# Tuning an antibody Fv against a Bacteroidota sorting domain protein

The target is a secretion system C-terminal sorting domain-containing protein from Bacteroidota.

Target sequence: MDKHLTVYPISTGDQLNVFATEELSCIRVMDMGGNVLTTTDNLHGKHDTMDIGSLPSATYIVEVTFQDKRTCRSVFVKM

Starting heavy chain (HC) and light chain (LC), each numbered sequentially: VH: DVQLQESGPSLVKPSQTLSLTCSVTGDSITSKGWSWIRKFPGNRLEYMGFVNKTGFTLYNPSLKSRISITRDTSKNQYYLDLNSVTTEDTATYYCANVFGAYWGQGTLVTVSA VL: DIVLTQSPATLSVTPGNSVSLSCRASQSINRALHWYQQKSHESPRLLIKYTNTLVSGIPSRFSGSGSGTDFTLSINSVETEDFGMYFCQQVLFLPFTFGGGTKLEIK

A model of the two together, with the target as the first chain:
Amino acid sequence: MDKHLTVYPISTGDQLNVFATEELSCIRVMDMGGNVLTTTDNLHGKHDTMDIGSLPSATYIVEVTFQDKRTCRSVFVKM
Amino acid sequence: DVQLQESGPSLVKPSQTLSLTCSVTGDSITSKGWSWIRKFPGNRLEYMGFVNKTGFTLYNPSLKSRISITRDTSKNQYYLDLNSVTTEDTATYYCANVFGAYWGQGTLVTVSA
Amino acid sequence: DIVLTQSPATLSVTPGNSVSLSCRASQSINRALHWYQQKSHESPRLLIKYTNTLVSGIPSRFSGSGSGTDFTLSINSVETEDFGMYFCQQVLFLPFTFGGGTKLEIK
Repeated sequence: MDKHLTVYPISTGDQLNVFATEELSCIRVMDMGGNVLTTTDNLHGKHDTMDIGSLPSATYIVEVTFQDKRTCRSVFVKM
Repeated sequence: DVQLQESGPSLVKPSQTLSLTCSVTGDSITSKGWSWIRKFPGNRLEYMGFVNKTGFTLYNPSLKSRISITRDTSKNQYYLDLNSVTTEDTATYYCANVFGAYWGQGTLVTVSA
Repeated sequence: DIVLTQSPATLSVTPGNSVSLSCRASQSINRALHWYQQKSHESPRLLIKYTNTLVSGIPSRFSGSGSGTDFTLSINSVETEDFGMYFCQQVLFLPFTFGGGTKLEIK
């Protein structure tokens, strides 16, 4: 898999900026157990912003699905 | 209810790979995330890494070149492989769910020539 | 890595008395701290999650407090079954490090 996901958490605690090397289709945020907490789908472009304001402070996993159905995963911390 | 049991060798030689199995009963391994934790002589605990219910793995950076955590969903087991062990890897190894609510009994692994 | 410093290393107490165990983090972990008990020849047992949430089935004499870098586990009226090791664990940043432990022993 040559696709890369780069995630830069926003210090406000309410936003997660997601950057990718290929066209996005869907972004999912999961807890460490892999339970999906929030989903944004029907995406286009290589960047989107997610509202994470309702999530408590913890380590989370972000999963990106590309237009070709391949996936990449990364971790972030919400303060 | 949910029960975890470690199994594997109790003695491993330096430079070999330490391989352990955690057998899970009372739940499917695809319903939760699962971790490995070890306790060194002197009561120091170390979080080693996890595999979650989607199959995503994440490892302690101090171990990332040597550690692999995998699953076999048909056997309801998950595994630890730790490569290139030294005597400093002597510890009691525990399997546990990722949130710390369920633990195996632990298995002592000694690394000795 | 976040260092958790537990104090005291050993705490001697007569059953019936109350105790407090300290865990101090090298940087803020918000409220992301768990407490475990481990008795001899047993697995760790989760007592408190996220600073002050008592795990189901754990006696109410256990309680937790703190925030940021300073955390306390309190045991009101220690019982003989409470003797053993107590560990804190931070769960905000990987790796999820543990404290060095406090041994609670009979005086």

All structures and binding effects here are computed estimates, and none has been tested experimentally.

## The HC CDR2 loop and the LC rim

The first mutant combines HC F56V and HC L58N, and is predicted to be a far worse binder than the parent sequence. In the parent, the HC F56 ring lies against target I61, R73 and V75, while HC L58 also leans on V75. The mutant has no reliable docking position. A shorter side chain and a more polar one probably cover this largely hydrophobic patch poorly, though their effects can't be separated.

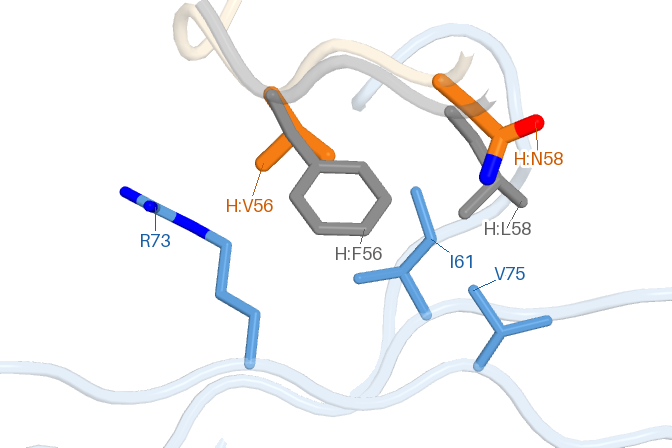
HC F56V and HC L58N near target I61, R73 and V75, with old side chains in gray, new ones in orange and target residues in blue. These views use one predicted model apiece and draw its polar contacts as dashes; the text follows the consensus of the predictions, so the two can differ.

Pairing LC N30Y with LC F93Q strengthens predicted binding. LC N30 hydrogen-bonds to target S57; tyrosine gives up that bond but rests against both S57 and target M79. At LC 93, glutamine keeps the contact with target V77 and releases M79. Elsewhere, LC L92 loses target A58 and M79, and HC T54 slips off target G34. The new ring may be a better partner for the methionine, but neither mutation is tried alone. Both enter the parent sequence.

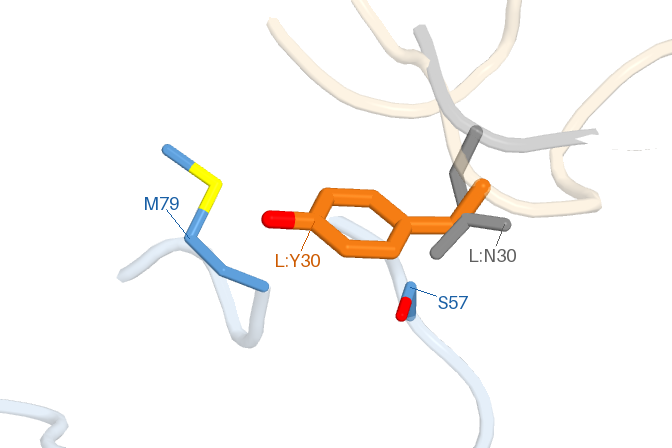
LC N30Y beside target S57 and M79.

## Aromatic side chains around target M32

LC Y50D with LC F96Y is computed to be highly unfavorable for binding. LC Y50 only grazes target S57 and A58, and aspartate makes no lasting contact. LC F96 sits against target M32 and T59; tyrosine keeps M32 and trades the T59 packing for a hydrogen bond. That bond may not repay the cost of burying a hydroxyl, or the new charge at LC 50 may be responsible. The pair is dropped.

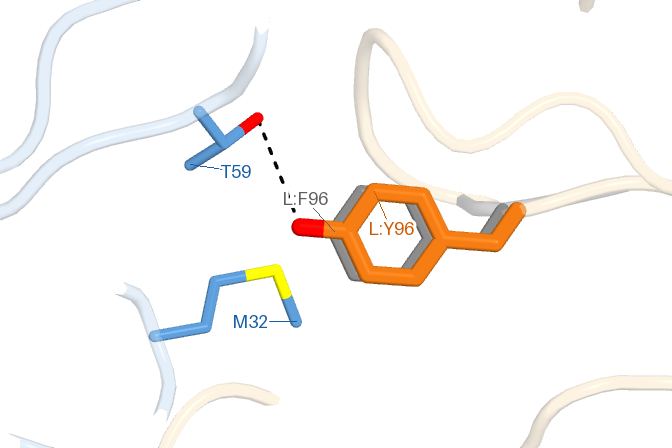
LC F96Y with target M32 and T59.

The mutant bearing HC F99W is predicted to perform about like the parent sequence. Phenylalanine in this CDR3 position touches target D31, M32 and G33, while tryptophan holds D31 and M32 but loses G33. The larger ring seems to fit without adding anything useful, so HC F99 stays.

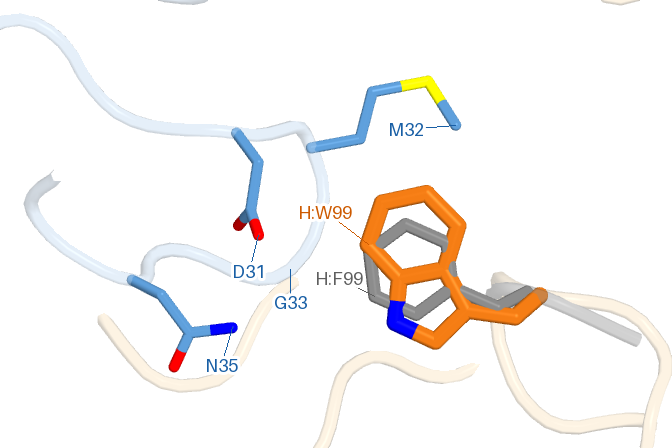
HC F99W near target D31, M32, G33 and N35.

## The target's glycine turn

So, HC K53H versus the parent sequence: the mutant is expected to bind far more weakly. HC K53 forms a backbone-to-backbone hydrogen bond with target G33, lies along target G34 and N35, and also hydrogen-bonds to N35. With histidine, the complex has no dependable arrangement. Histidine has the same backbone groups, so the likely problem is its short, mostly uncharged ring, which lacks the reach and flexibility of lysine. Lysine stays.

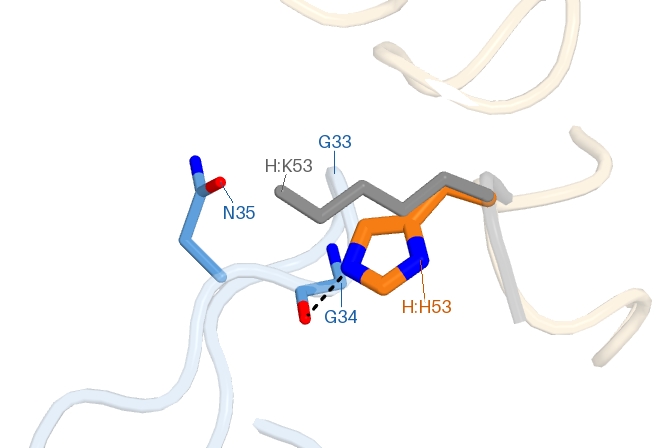
HC K53H beside target G33, G34 and N35.

Introduce HC N52L together with HC K53N and what you get is a steep decline in predicted binding. HC N52 hydrogen-bonds to the backbone of target M32 and nestles against target G33 and G34. Leucine's side chain cannot make such a bond, and asparagine at HC 53 is much shorter than lysine. No convincing complex emerges, plausibly because the polar grip on the turn is disturbed at neighboring positions. Neither mutation is kept.

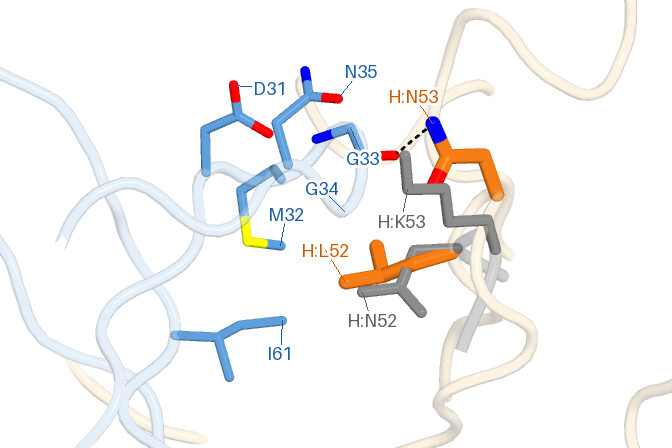
HC N52L and HC K53N among target D31, M32, G33, G34, N35 and I61.

## LC CDR3 and the edge of HC CDR2

Against this target, the LC V91G mutant is a better predicted binder than the parent sequence. Valine only brushes target A58 and T59, and glycine does the same, so the contacts don't explain the gain. Removing the side chain might let CDR3 settle more comfortably, but that is a guess. LC G91 joins the parent sequence.

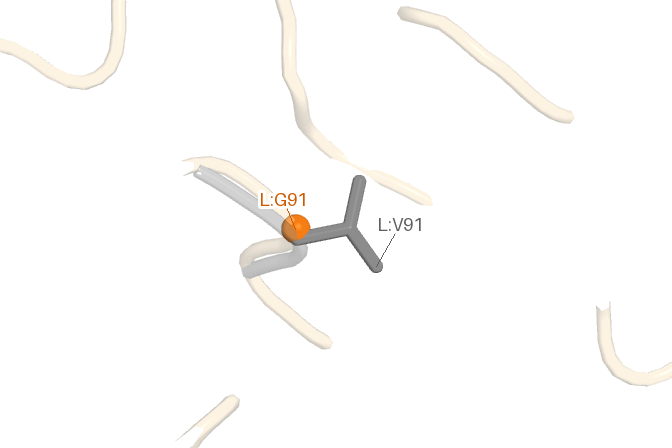
LC V91G, with no target residue close enough to be drawn.

HC L58I weakens modeled binding. Leucine sits against target V75, whereas isoleucine hardly reaches it. The two are the same size and similarly hydrophobic, but isoleucine branches closer to the backbone, which probably puts its bulk in a less useful place. The parent keeps leucine.

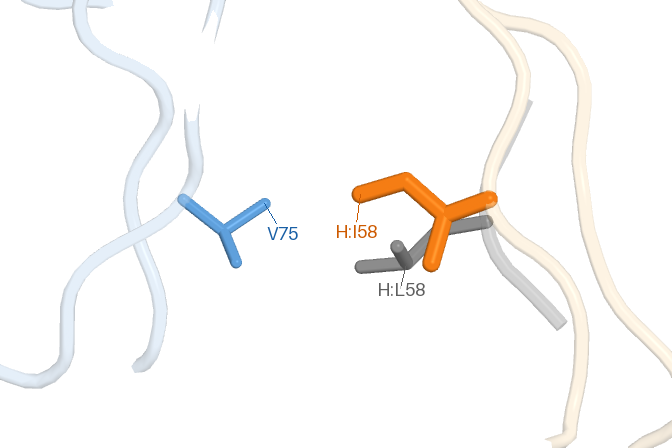
HC L58I next to target V75.

## The loops facing target D31 to N35

HC K53L plus HC F99P is strongly unfavorable for predicted binding. In the parent, HC K53 bonds to target G33 and N35, and HC F99 covers target D31 and G33; the mutant can't be placed on the target with any certainty. Leucine has no polar tip to offer N35, while proline removes a ring and constrains the CDR3 backbone. Either could be enough, and both are discarded.

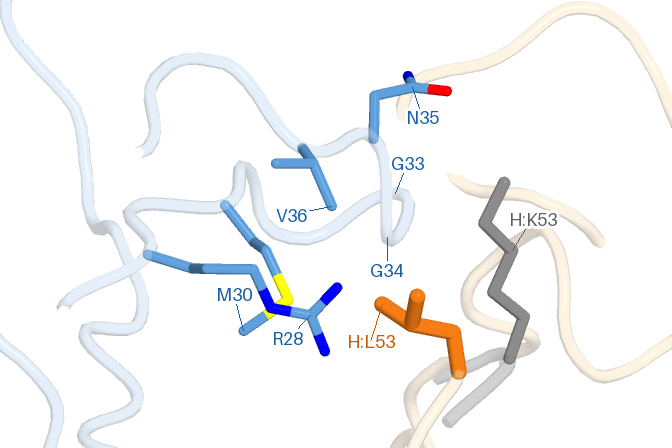
HC K53L near target R28, M30, G33, G34, N35 and V36.

The mutant carrying HC G33F and LC G91A underperforms the parent sequence by a wide margin in the predictions. HC G33 just skims the target's own G33, and LC G91 lightly touches target A58 and T59. The mutant finds no credible fit. Crowding by phenylalanine at the turn is the likelier cause, since earlier designs dock with valine, which is larger than alanine, at LC 91. That remains an inference, and both glycines stay.

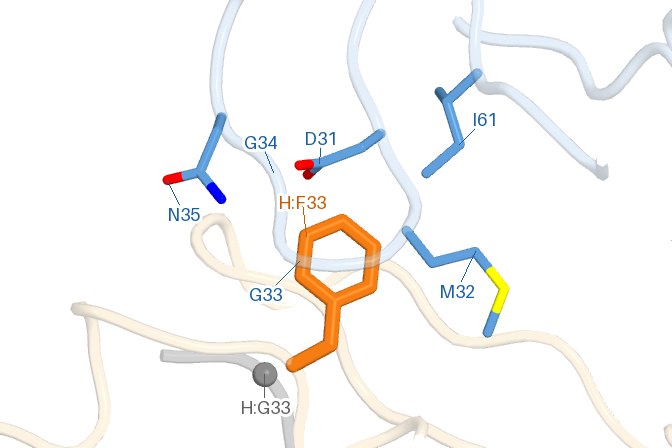
HC G33F, laid onto the earlier design's pose, with target D31, M32, G33, G34, N35 and I61.

Set HC F99R with LC Y30L against the parent sequence, and the mutant is expected to bind much more weakly. These mutations remove the ring over target D31 and G33 and the ring on target S57 and M79, and the docking becomes uncertain. Arginine might look like a natural partner for D31, but no salt bridge can be established here. The lost flat packing surfaces may matter more, and the parent keeps both rings.

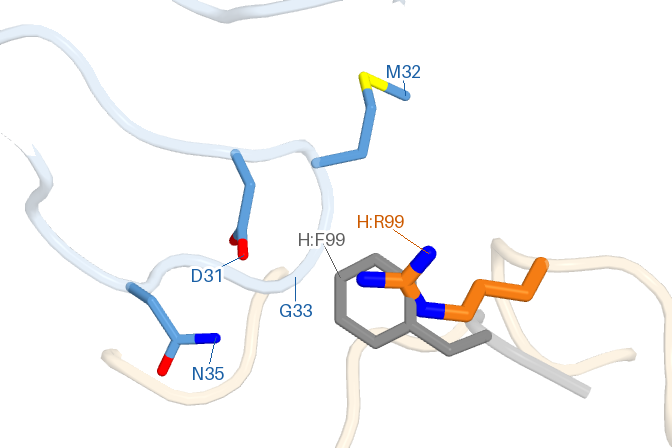
HC F99R near target D31, M32, G33 and N35.

## HC CDR2 on the target's strands

Introduce HC F56L and the result is a large drop in predicted binding. Leucine still meets target I61 and R73, but loses the contact that phenylalanine makes with target V75. Hydrophobicity alone appears insufficient: the side chain probably has to span the whole patch. HC F56 is retained.

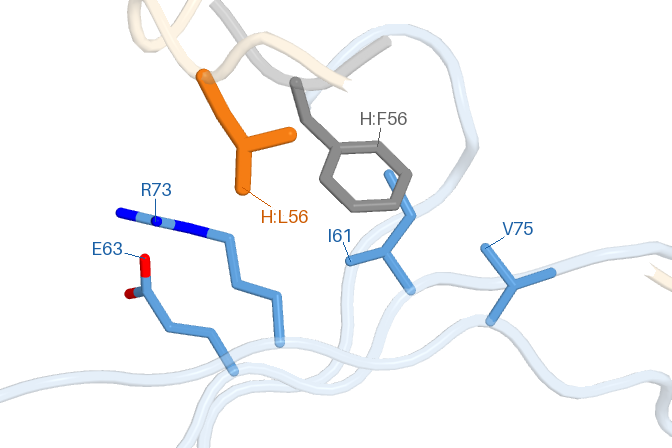
HC F56L with target I61, E63, R73 and V75.

The mutant with HC T54V and HC L58E is predicted to be a better binder than the parent sequence. HC T54 makes only glancing contact with target M30, G34 and R73. Valine, which has a methyl in place of the hydroxyl, settles against M30 and R73, and its backbone hydrogen-bonds to R73. Glutamate at HC 58 preserves the target V75 contact, presumably through its carbon stem.

Nearby, HC F50 gains target I61, HC K53 adds packing on target G33, and HC F56 reaches target S74. The whole loop seems to seat more closely, although neither mutation can claim the credit alone. Both enter the parent sequence.

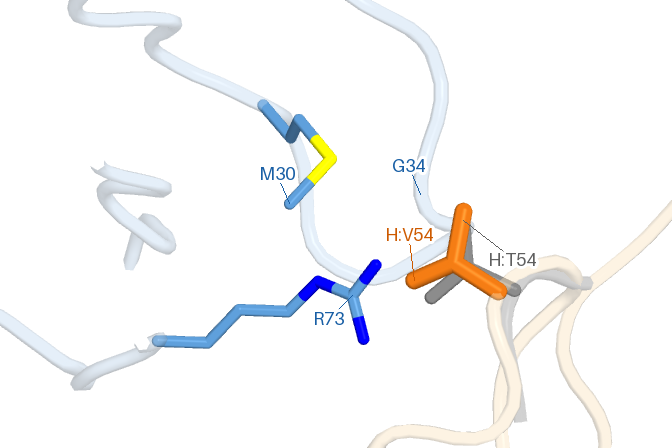
HC T54V with target M30, G34 and R73.

HC F56H weakens predicted binding. Histidine keeps target I61 and R73 but lets go of target S74 and V75. Elsewhere, HC K53 loses its packing on target G33, while HC F99 picks up target M32. Like leucine, this smaller, more polar ring misses V75, which supports the idea that the position needs phenylalanine's breadth. The mutation is dropped.

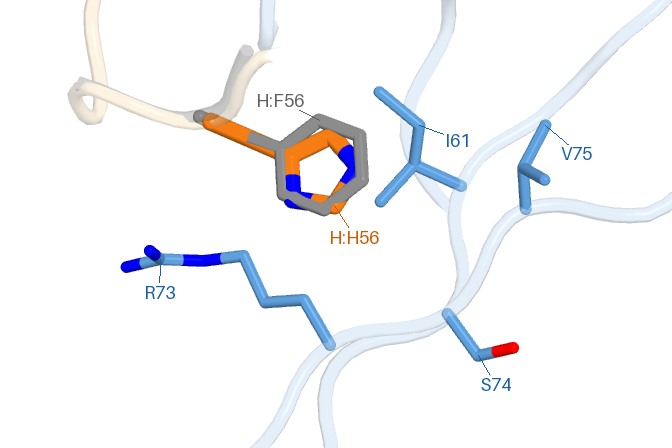
HC F56H with target I61, R73, S74 and V75.

## The M32 pocket and the two CDR2 loops

HC F50L combined with HC V98N is very unfavorable for computed binding. HC F50 presses on target M32 and I61, and HC V98 also contacts M32, forming a hydrophobic pocket with LC F96. The mutant has no trustworthy bound structure. Shrinking one wall and making another polar probably leaves the methionine poorly enclosed, though the share of each is unknown. Neither is kept.

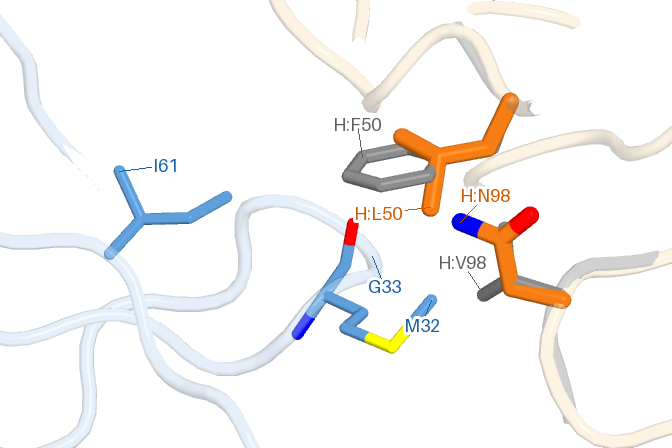
HC V98N and HC F50L, laid onto the earlier design's pose, with target M32, G33 and I61.

The mutant bearing LC V55E performs much like the parent sequence in the predictions. Neither valine nor glutamate has a persistent contact with the target, so the added charge probably has little to act on. HC K53 loses its packing on target G33, with no clear cost. The parent keeps valine.

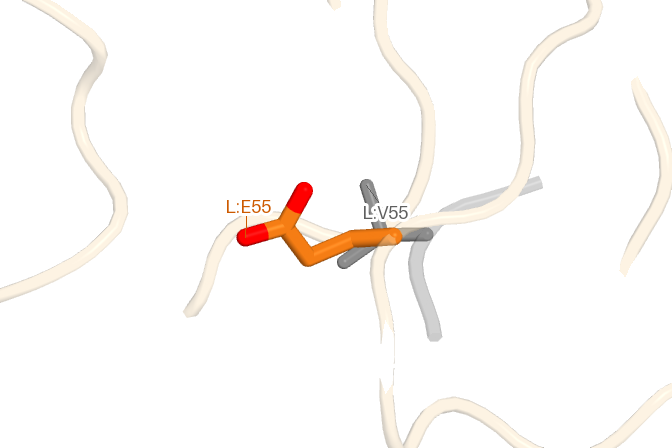
LC V55E, with no target residue near enough to be drawn.

So, HC V54P with LC Y50K versus the parent sequence: the mutant is predicted to bind far more weakly. Proline loses valine's packing on target M30 and R73 and the backbone bond to R73, only brushing those residues and target G34. LC Y50, which in this parent rests on target P56, becomes a lysine that scarcely meets it. HC N52 also loses its bond to the target M32 backbone, and HC F56 loses target S74. Proline may distort HC CDR2, but the lysine could contribute too. Both are discarded.

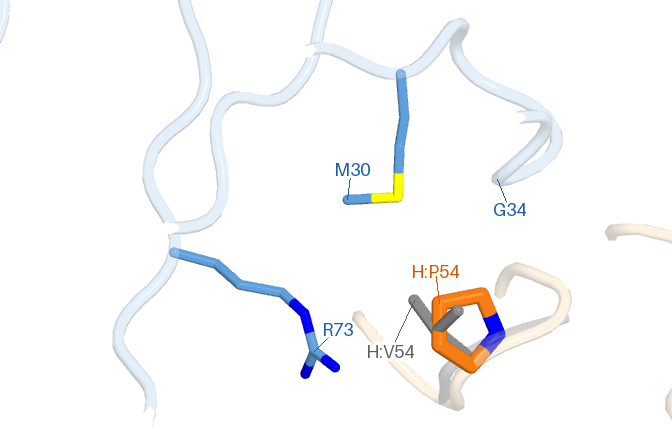
HC V54P with target M30, G34 and R73.

## What this target wants from a binder

The best design carries HC T54V and L58E with LC N30Y, V91G and F93Q. It has a confidently modeled interface and is predicted to bind far better than the starting antibody.

Final sequence: VH: DVQLQESGPSLVKPSQTLSLTCSVTGDSITSKGWSWIRKFPGNRLEYMGFVNKVGFTEYNPSLKSRISITRDTSKNQYYLDLNSVTTEDTATYYCANVFGAYWGQGTLVTVSA VL: DIVLTQSPATLSVTPGNSVSLSCRASQSIYRALHWYQQKSHESPRLLIKYTNTLVSGIPSRFSGSGSGTDFTLSINSVETEDFGMYFCQQGLQLPFTFGGGTKLEIK

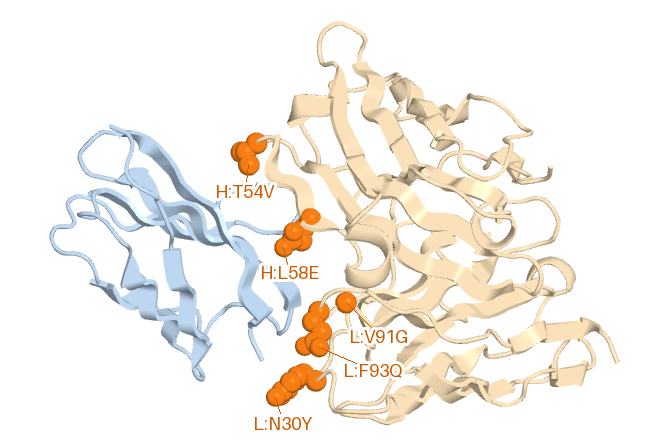
The whole final complex, with the target in pale blue, the binder in pale orange and side chains that differ from the start as orange spheres.

The predictions favor a hydrophobic pocket for target M32, built from HC F50, HC V98 and LC F96. The adjoining turn suits polar partners: HC N52 for the M32 backbone and HC K53 for target G33 and N35. Alongside them, the modeled interface works with glycine at HC 33 and phenylalanine or tryptophan at HC 99.

On the strands, the predictions favor phenylalanine at HC 56, spanning target I61 and R73 through V75. Valine at HC 54 and glutamate at HC 58 do well as a pair, with HC 58 still reaching V75. The LC covers the other side: Y30, favored together with Q93, lies on target S57 and M79; Y50 meets target P56; and L92 contacts target S57 and V77 while its backbone bonds to target T59. Glycine is preferred to valine at LC 91.

The clearest things to avoid are leucine or histidine at HC 56, histidine at HC 53 and isoleucine at HC 58, each of which lowers predicted binding on its own. Paired mutations also caution against proline at HC 54 or 99, bulk at HC 33 and polar groups in the M32 pocket.